Client: The target is a LytTR family DNA-binding domain-containing protein from Pediococcus pentosaceus. Its sequence is: MRVEIDPNIKEGEVIIRAPEFTKNITEIQELIKRQNATQKVMTFYSGSTEFYLEVGDILFFETEDRQVRAHTENQLYTTHQRLYELEENLPIEFIRISKSCIVNVNKILALTKSCRTA

The starting binder is this nanobody: EVQLQASGGGLVQAGGSLRLSCAASGSIDEIVMMAWYRQSPGKERELVAKSSYEAKHYADSVKGRFTISNDAAKNTVDLQMNSLKPEDTAVYYCNAIYLQDGGDIWLILEVWGQGTQVTVSS

Computed backbone of the complex, before any changes:
């Protein structure tokens, strides 16, 4: 197991790298889920790598090229969930402001107008 | 200046119904969410119902009894409250999140209405 501490990042992330999905990985996922009884953690992707992120660290979601992308301060991720599924599952601070965009109003006070493309 | 005007509160017997209404007025480019919250004495304000885009969300304690509806043309949101219980007694607040033109950006702004008292007697 490798743990990396990066003093330059503001929000932590959990990365699991494995050649295949195993029972041990499932047990780690369940432990993370239990720790987040008051903080919601969801699965995101960057390439083929799975990331388990606290949703409160996400600034906004947008649809582009038939993909739903999750924007954080530092990185761009994708999710397999559609915007309507995200709208149902995300905490109340996430507001769907258009057909193509969901915003975390605790993190963002302004948005570029490109996010509102119909 | 955006303002929210809430109405429809009052005293009702358990099992009764009330309809709350909230209207937004002022300089608004687009409302993206309207909601009702409530606060009982000694408790934190809690979400009751929320309407945004095409989705509606309800607190578990009111699901099946309360219905939120909105009219985007009139910038109004209503809360139909049926089968009221003494536990529903609270000050009810309407809330909106709206966009305002800031030039190259949209400003995301929040506004709250004045509370309206709902009292459900046993």
């Amino acid at each position: 197991m490798r743990v990396e501490i990066d003093p330059n990042i503001k929000e932590g992330e959990v990365i699991i790298r494995a050649p295949e999905f195993t029972k041990n990985i499932t047990e780690i996922q369940e432990l993370i889920k239990r720790q987040n009884a008051t903080q919601k953690v969801m699965t995101f992707y960057s390439g083929s790598t799975e990331f388990y992120l606290e949703v409160g660290d996400i600034l906004f979601f947008e649809t582009e090229d038939r993909q739903v992308r999750a924007h954080t301060e530092n990185q761009l991720y994708t999710t397999h969930q559609r915007l309507y599924e995200l709208e149902e599952n995300l905490p109340i601070e996430f507001i769907r402001i258009s057909k193509s965009c969901i915003v975390n109003v605790n993190k963002i006070l302004a948005l570029t107008k490109s996010c509102r493309t119909a | 200046e955006v303002q929210l005007q809430a109405s429809g509160g009052g005293l009702v017997q358990a099992g009764g119904s009330l309809r709350l209404s909230c209207a937004a007025s002022g300089s608004i480019d687009e409302i993206v969410m309207m909601a009702w919250y409530r606060q009982s004495p000694g408790k934190e304000r809690e979400l009751v119902a929320k309407s945004s885009y095409e989705a509606k969300h309800y607190a578990d304690s009111v699901k099946g009894r309360f219905t939120i509806s909105n009219d985007a043309a009139k910038n109004t949101v209503d809360l139909q409250m049926n089968s009221l219980k003494p536990e529903d007694t609270a000050v009810y607040y309407c809330n909106a999140i709206y966009l305002q033109d800031g030039g190259d950006i949209w400003l995301i702004l929040e506004v709250w209405g004045q509370g309206t008292q709902v009292t459900v007697s046993s």

Where does it sit?

Consultant: The site covers the target's strand segments Phe94 to Ser98 and Ala110 to Thr112, nearby loops, and a helix bearing Glu87 and Glu88. Every structure and effect here comes from a computer prediction of the interface, not from measurement. Numbering is sequential along each chain, with no antibody scheme. Each candidate is built on and compared with the template, the best design so far.

Client: What does G103V/I105M do in CDR3?

Consultant: It comes out about level, so the template stays. Binder Gly103 makes a backbone hydrogen bond to target Lys113, whereas valine finds no steady partner. Binder position 105 shifts from target Leu111 to Ala110. This part of the loop seems to tolerate some rearrangement.

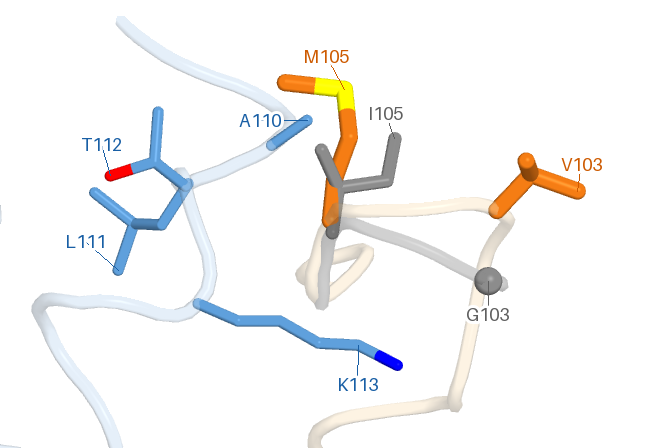
G103V/I105M near target Ala110 to Lys113, with the old binder laid onto the new pose, old side chains gray, new ones orange and target residues blue. Throughout, dashed lines are the polar contacts of just the one model drawn; a bond that most other predictions lack is treated as absent in the text.

Client: And V32I, in CDR1?

Consultant: That comes out behind in the prediction. Binder Val32 rests against target Ile97, and with isoleucine the nanobody cannot be placed reliably. There may be no room for the extra carbon.

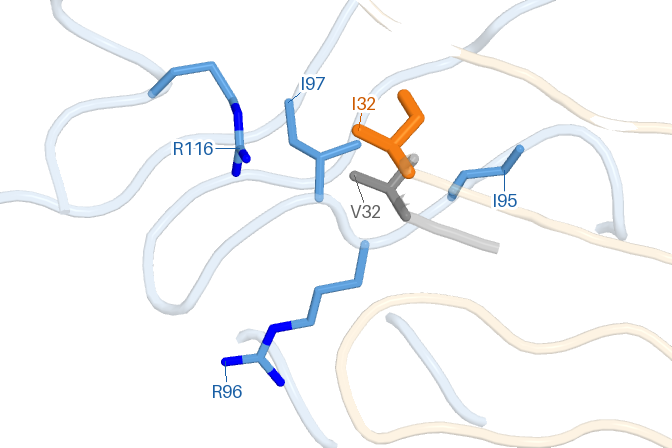
V32I with target Ile95, Arg96, Ile97 and Arg116.

Client: What about Y53T, in CDR2?

Consultant: It is predicted to destabilize the complex. Binder Tyr53 lies across target Arg96, Ser98 and Lys99. The candidate's pose is uncertain, but threonine is probably too short to cover the surface that the ring does.

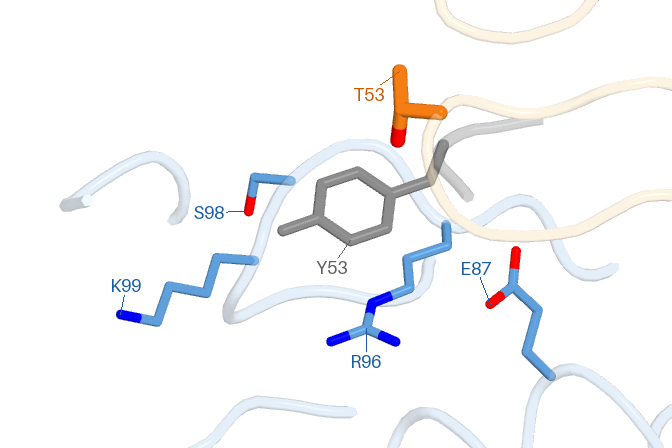
Y53T laid onto the earlier design's pose, with target Glu87, Arg96, Ser98 and Lys99.

Client: How does D101E/I105R fare in CDR3?

Consultant: The prediction is essentially unchanged. Glutamate at binder position 101 keeps the negative charge and the salt bridge to target Lys113. Binder Arg105 leans on target Ala110 in place of Leu111, as methionine did, which suggests that isoleucine is not required there.

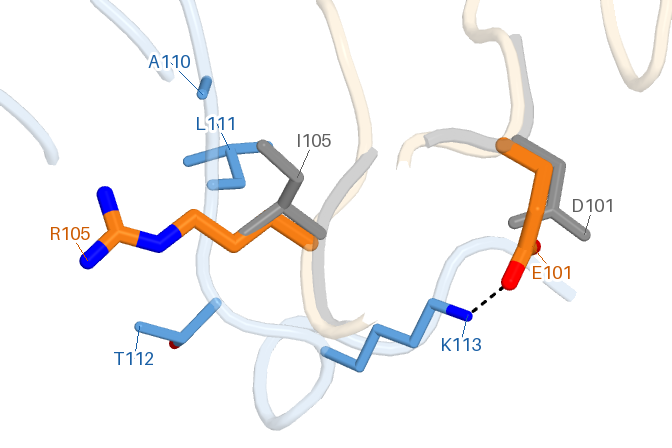
D101E/I105R with target Ala110, Leu111, Thr112 and Lys113.

Client: And D104Y/L107K, in the same loop?

Consultant: It roughly ties with the template. Binder position 104 only grazes target Thr112 and Lys113 with either side chain. Binder Leu107 brushes target Leu109 and Ala110, and lysine brushes just Leu109. Elsewhere, binder Lys50 loses its hydrogen bond to the backbone of target Phe94. Both replaced side chains look peripheral, which may be why such different chemistry is accepted.

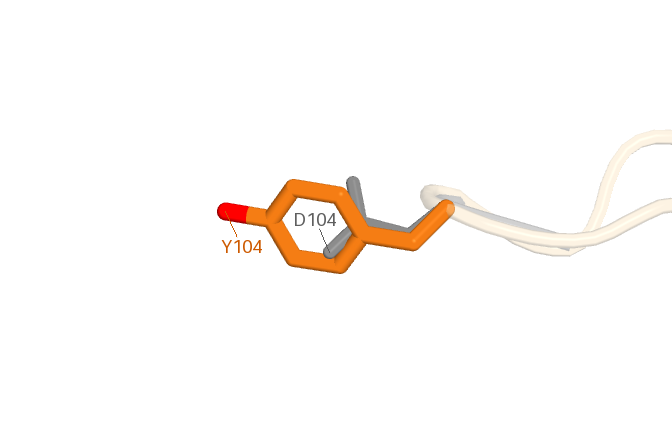
The D104Y replacement, with no target residue close enough to be drawn.

Client: What happens with I97V, at the start of CDR3?

Consultant: Predicted stability hardly moves. Binder Ile97 nestles against target Ile95 and Val105, while the shorter valine only just reaches Val105. The contacts don't explain why that loss carries no clear cost.

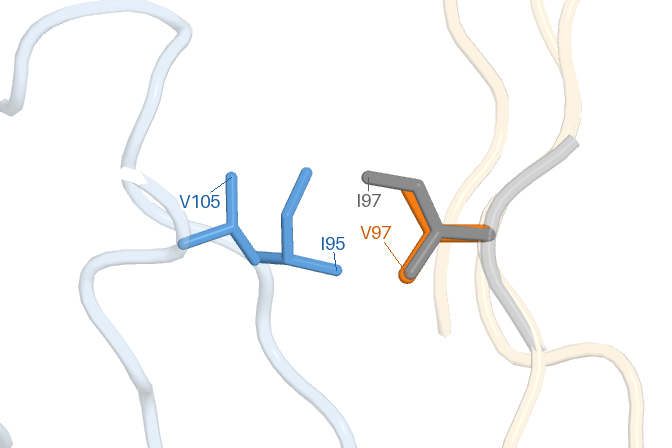
I97V with target Ile95 and Val105.

Client: What about S52F/Y53R, in CDR2?

Consultant: This candidate comes out far behind in the prediction. Binder Ser52 hydrogen-bonds to target Glu87, and binder Tyr53 covers target Arg96, Ser98 and Lys99. No dependable pose emerges after the replacements. Phenylalanine may crowd the serine's spot, and arginine may be repelled by the basic patch, but their shares cannot be separated.

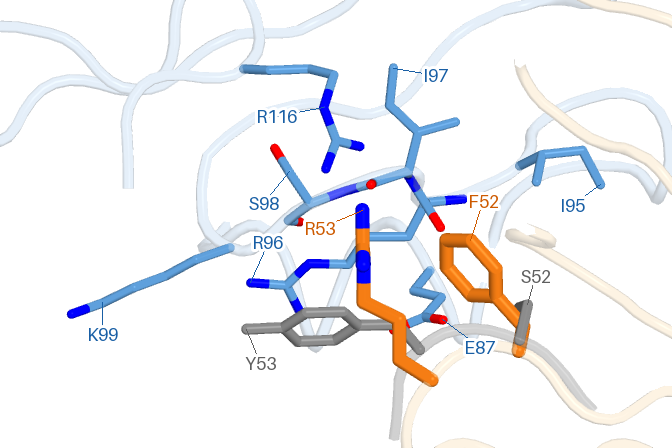
S52F/Y53R laid onto the earlier design's pose, with target Glu87, Ile95 to Lys99 and Arg116.

Client: And L107V, in CDR3?

Consultant: It makes no real difference to the prediction. Valine, like leucine, merely skims target Leu109 and Ala110, so shortening this side chain probably gives up little buried surface.

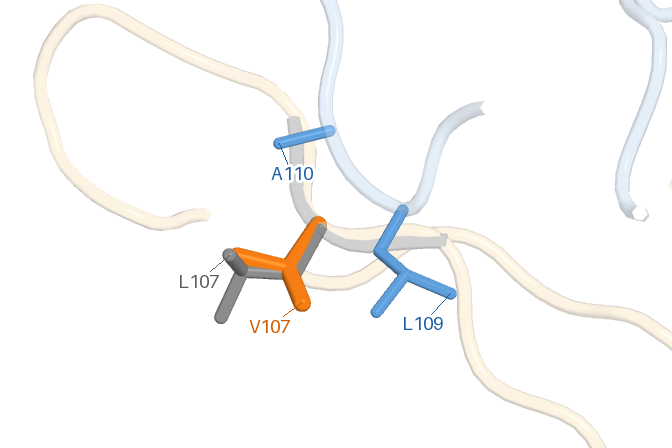
L107V with target Leu109 and Ala110, the old binder laid onto the new pose.

Client: What does W106Y do next door?

Consultant: It comes out even with the template. Binder Trp106 forms a backbone-to-backbone hydrogen bond with target Leu111 and lies against target Lys113 and Arg116. Tyrosine preserves all of this. The backbone bond needs no particular side chain, and the smaller ring seems sufficient against those long basic residues.

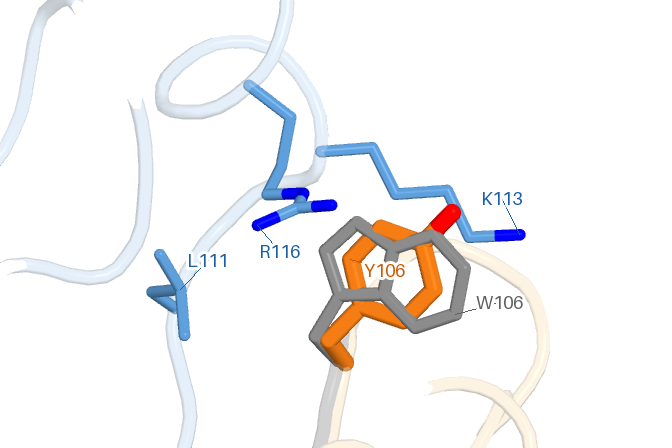
W106Y with target Leu111, Lys113 and Arg116.

Client: How about G103K, also in CDR3?

Consultant: The predicted effect is neutral. The binder's backbone still hydrogen-bonds to target Lys113. Neighbouring lysines could repel, but their flexible side chains presumably keep the charges apart.

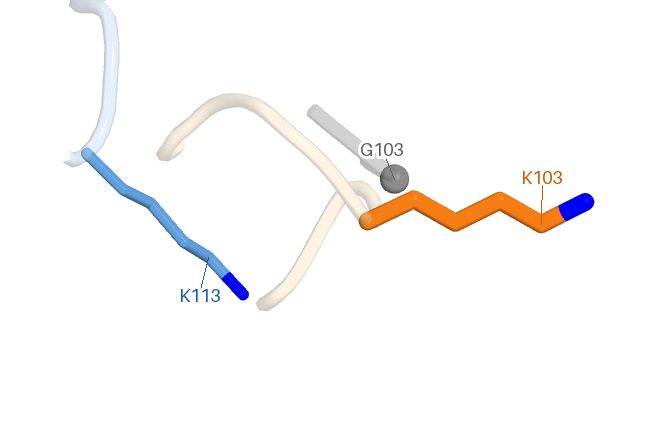
G103K with target Lys113.

Client: And H57L, in CDR2?

Consultant: It lands neither ahead nor behind. Binder His57 sits against target Glu87 and hydrogen-bonds to its backbone. Leucine's side chain cannot make that bond and only brushes target Glu87 and Glu88. Meanwhile binder Val32 gains contact with target Ile95, which may offset the loss.

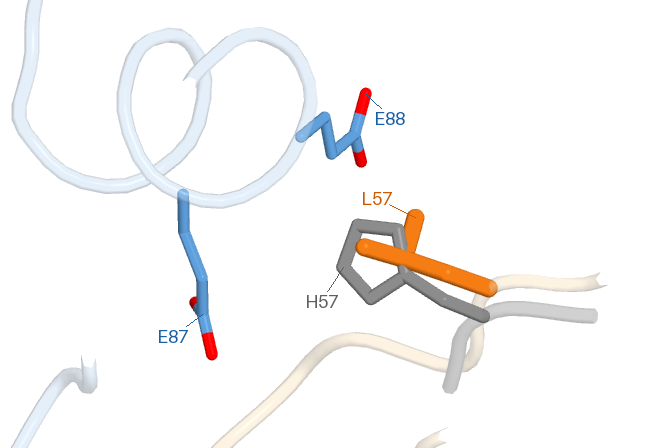
H57L with target Glu87 and Glu88.

Client: What comes of L99H, in CDR3?

Consultant: The replacement is predicted to destabilize the complex. Binder Leu99 lies against target Arg116, and with histidine the binding arrangement becomes uncertain. A flat, polar ring may be a poor substitute for an aliphatic side chain here.

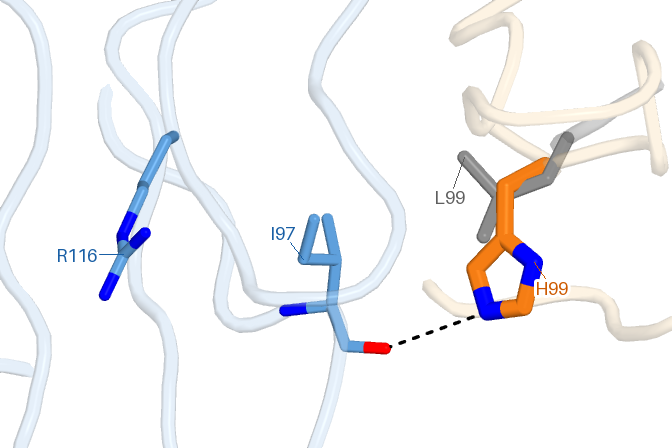
L99H with target Ile97 and Arg116.

Client: And D104S/I108L, further along that loop?

Consultant: In the prediction, it falls behind. Binder Asp104 has only glancing contacts, whereas binder Ile108 both presses against target Leu109 and pairs with its backbone. The candidate has no trustworthy pose. Since position 104 accepted tyrosine earlier, I suspect the loss of isoleucine, whose branching near the backbone favors strand shapes, but no candidate isolates that replacement.

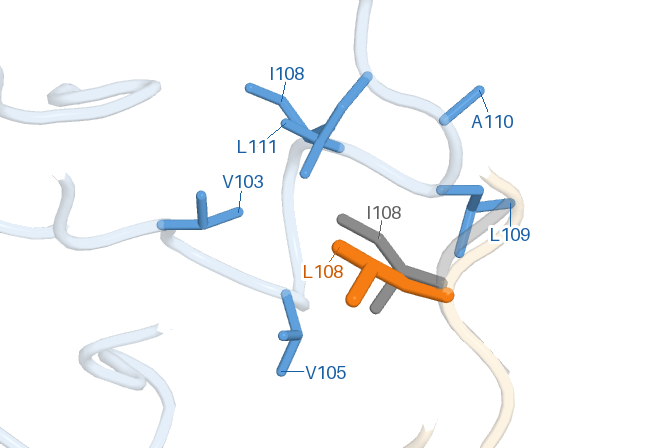
The binder's I108L with target Val103, Val105 and Ile108 to Leu111.

Client: What about Y53K/I105L, spanning CDR2 and CDR3?

Consultant: It comes out behind in the prediction. In the template, binder Tyr53 covers target Arg96, Ser98 and Lys99, and binder Ile105 meets target Leu111. Where the new side chains settle is unclear. Position 105 has accepted other residues, while every candidate lacking Tyr53 has lost ground, so the missing ring is the likelier cause.

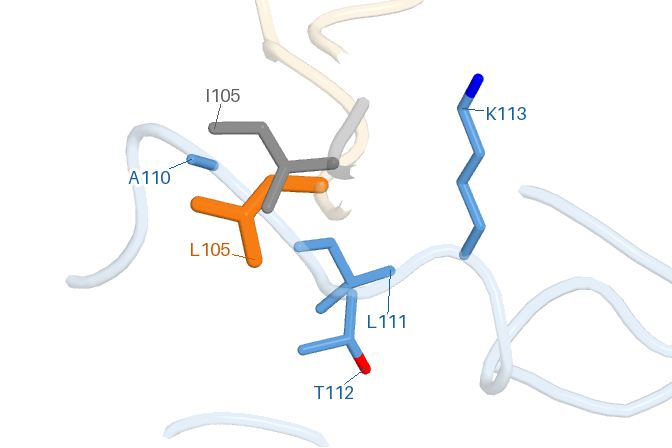
I105L laid onto the earlier design's pose, with target Ala110 to Lys113.

Client: How does L99Y/L107H do in CDR3?

Consultant: It is predicted to destabilize the complex severely. Binder Leu99 contacts target Arg116 and binder Leu107 sits at the fringe, but the candidate's placement is too doubtful to read new contacts. Together with L99H, this suggests that polar rings suit position 99 poorly, though the histidine at 107 may contribute.

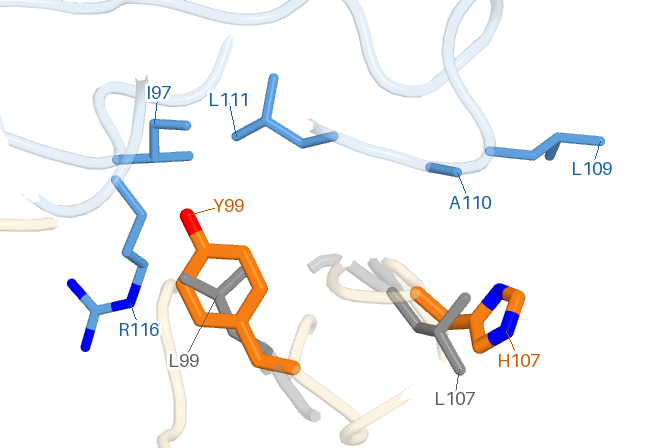
L99Y/L107H with target Ile97, Leu109 to Leu111 and Arg116.

Client: And S52I/L107Y, in CDR2 and CDR3?

Consultant: The prediction puts it far behind, so the starting design remains the template. Isoleucine lacks the hydroxyl that binder Ser52 can offer target Glu87, and no reliable pose results. Both candidates with a bulky residue at 52 fare badly, hinting at crowding. Still, neither isolates it, and a ring replacing the lightly engaged binder Leu107 also features in both this setback and the previous one.

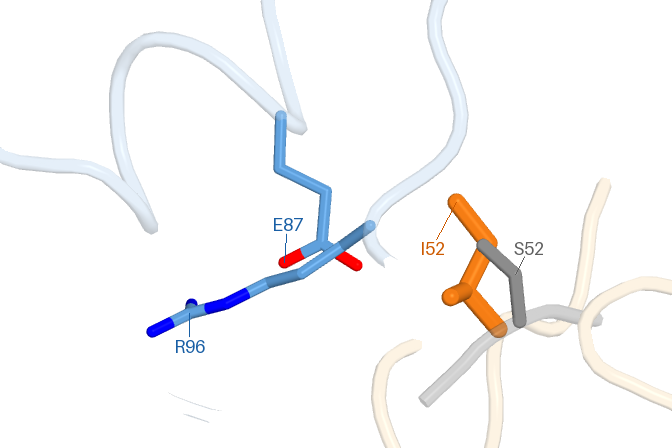
S52I with target Glu87 and Arg96.

Client: What does I97F do in CDR3?

Consultant: It comes out ahead in the prediction and becomes the template. Binder Phe97 meets target Ile95 and Val105, as isoleucine did, and binder framework residue Leu47 gains contact with target Ile92. The larger ring plausibly fills this hydrophobic patch in a way that neither isoleucine nor valine can.

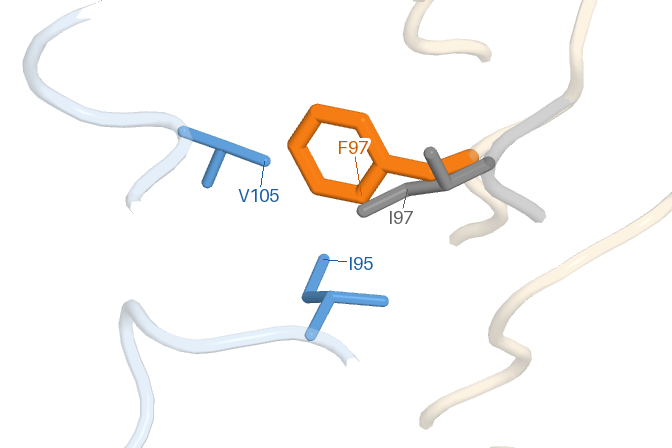
I97F with target Ile95 and Val105.

Client: What about S52G/D101G, in CDR2 and CDR3?

Consultant: The pair is predicted to stabilize the complex and is carried forward with Phe97. In the Phe97 template, binder Ser52 only grazes target Glu87, Ile95 and Arg96, and glycine grazes just Glu87. Binder Gly101 gives up the aspartate's salt bridge to target Lys113 and has no steady partner.

Other contacts shift. The backbone of binder Tyr53 now hydrogen-bonds to target Glu87, binder Glu54 forms a salt bridge with target Arg96, and binder Leu99 reaches target Ile97. Binder Glu30 loses its salt bridge to target Arg116, and binder Lys50 its hydrogen bonds to the backbone of target Ile92 and Phe94. Glycine at 52 may let CDR2 settle closer, consistent with the bulky replacements there, but either glycine could be responsible.

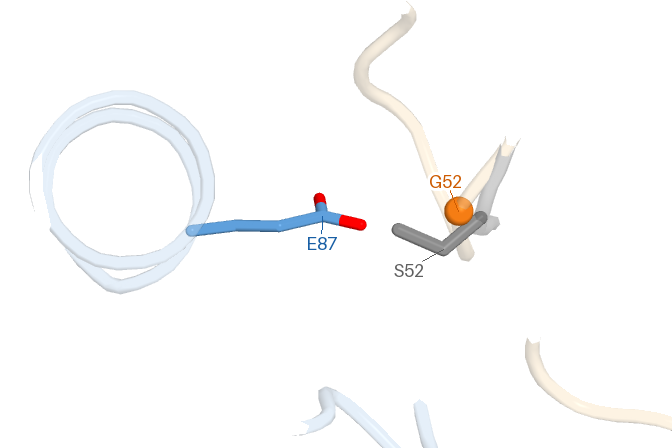
S52G with target Glu87, the old binder laid onto the new pose.

Client: And E30K/K50R, in CDR1 and CDR2?

Consultant: This candidate moves ahead in the prediction, and both replacements are kept. Binder Glu30 has no steady contact in the template, whereas Lys30 hydrogen-bonds to the backbone of target Ile97. Binder Arg50 keeps the lysine's contact with target Ile92 and adds hydrogen bonds to the backbone of target Ile92 and Phe94. Both new side chains are long donors suited to carbonyl oxygens, though neither can be credited alone.

Binder His57 also gains contact with target Glu88 and a hydrogen bond to its backbone. Binder Glu54 ends up near target Glu87, a possible repulsion that appears to be outweighed.

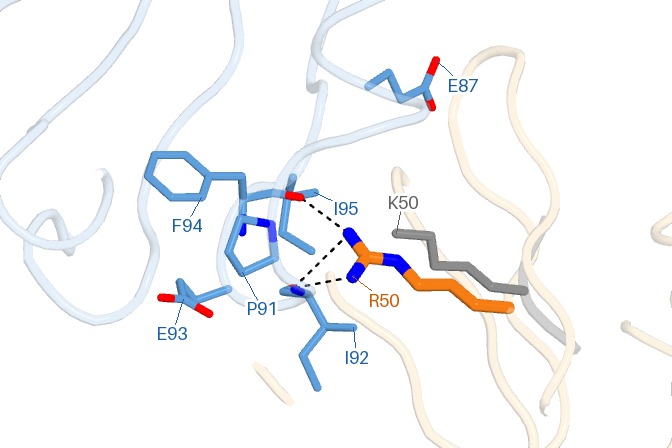
K50R with target Glu87 and Pro91 to Ile95.

Client: Which design is best overall?

Consultant: The one carrying E30K/K50R/S52G/I97F/D101G. It comes out far ahead of the start in the prediction, with a confidently modelled interface. Its sequence is: EVQLQASGGGLVQAGGSLRLSCAASGSIDKIVMMAWYRQSPGKERELVARSGYEAKHYADSVKGRFTISNDAAKNTVDLQMNSLKPEDTAVYYCNAFYLQGGGDIWLILEVWGQGTQVTVSS

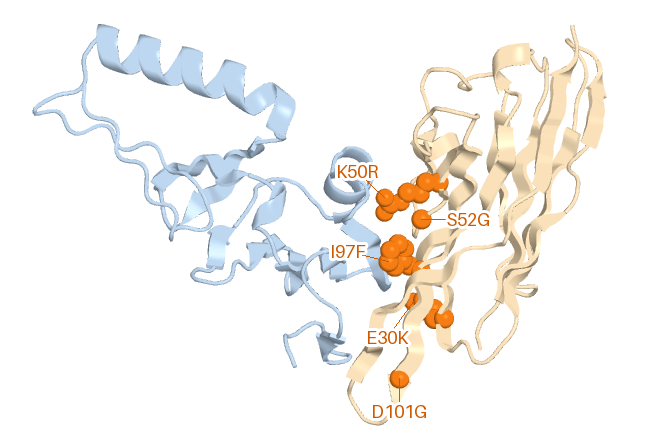
The whole final complex, with the target pale blue, the binder pale orange and side chains that differ from the start as orange spheres.

Client: So what does this target want from a binder?

Consultant: The predictions favor a hydrophobic centre, with binder Val32, Met33, Phe97 and Leu99 covering target Ile95, Ile97 and Val105. Phenylalanine at 97 is the only gain traced to a single replacement. Alongside, CDR3 pairs backbone to backbone, with binder Asp104, Trp106 and Ile108 meeting target Lys113, Leu111 and Leu109 respectively. Either tryptophan or tyrosine serves at 106.

In CDR2, they favor binder Tyr53 across target Arg96 to Lys99, and a very small residue at 52, where the loop approaches target Glu87. As a pair, long hydrogen-bond donors at binder positions 30 and 50 suit the target's exposed backbone. Binder positions 57, 101, 103 and 105 look more forgiving, and the salt bridge to target Lys113 appears dispensable.

In the binder, the predictions argue against removing the ring at 53, enlarging Val32 to isoleucine, or putting a polar ring at 99. On the weaker evidence of paired replacements, they also discourage bulk at 52, rings at 107 and leucine at 108.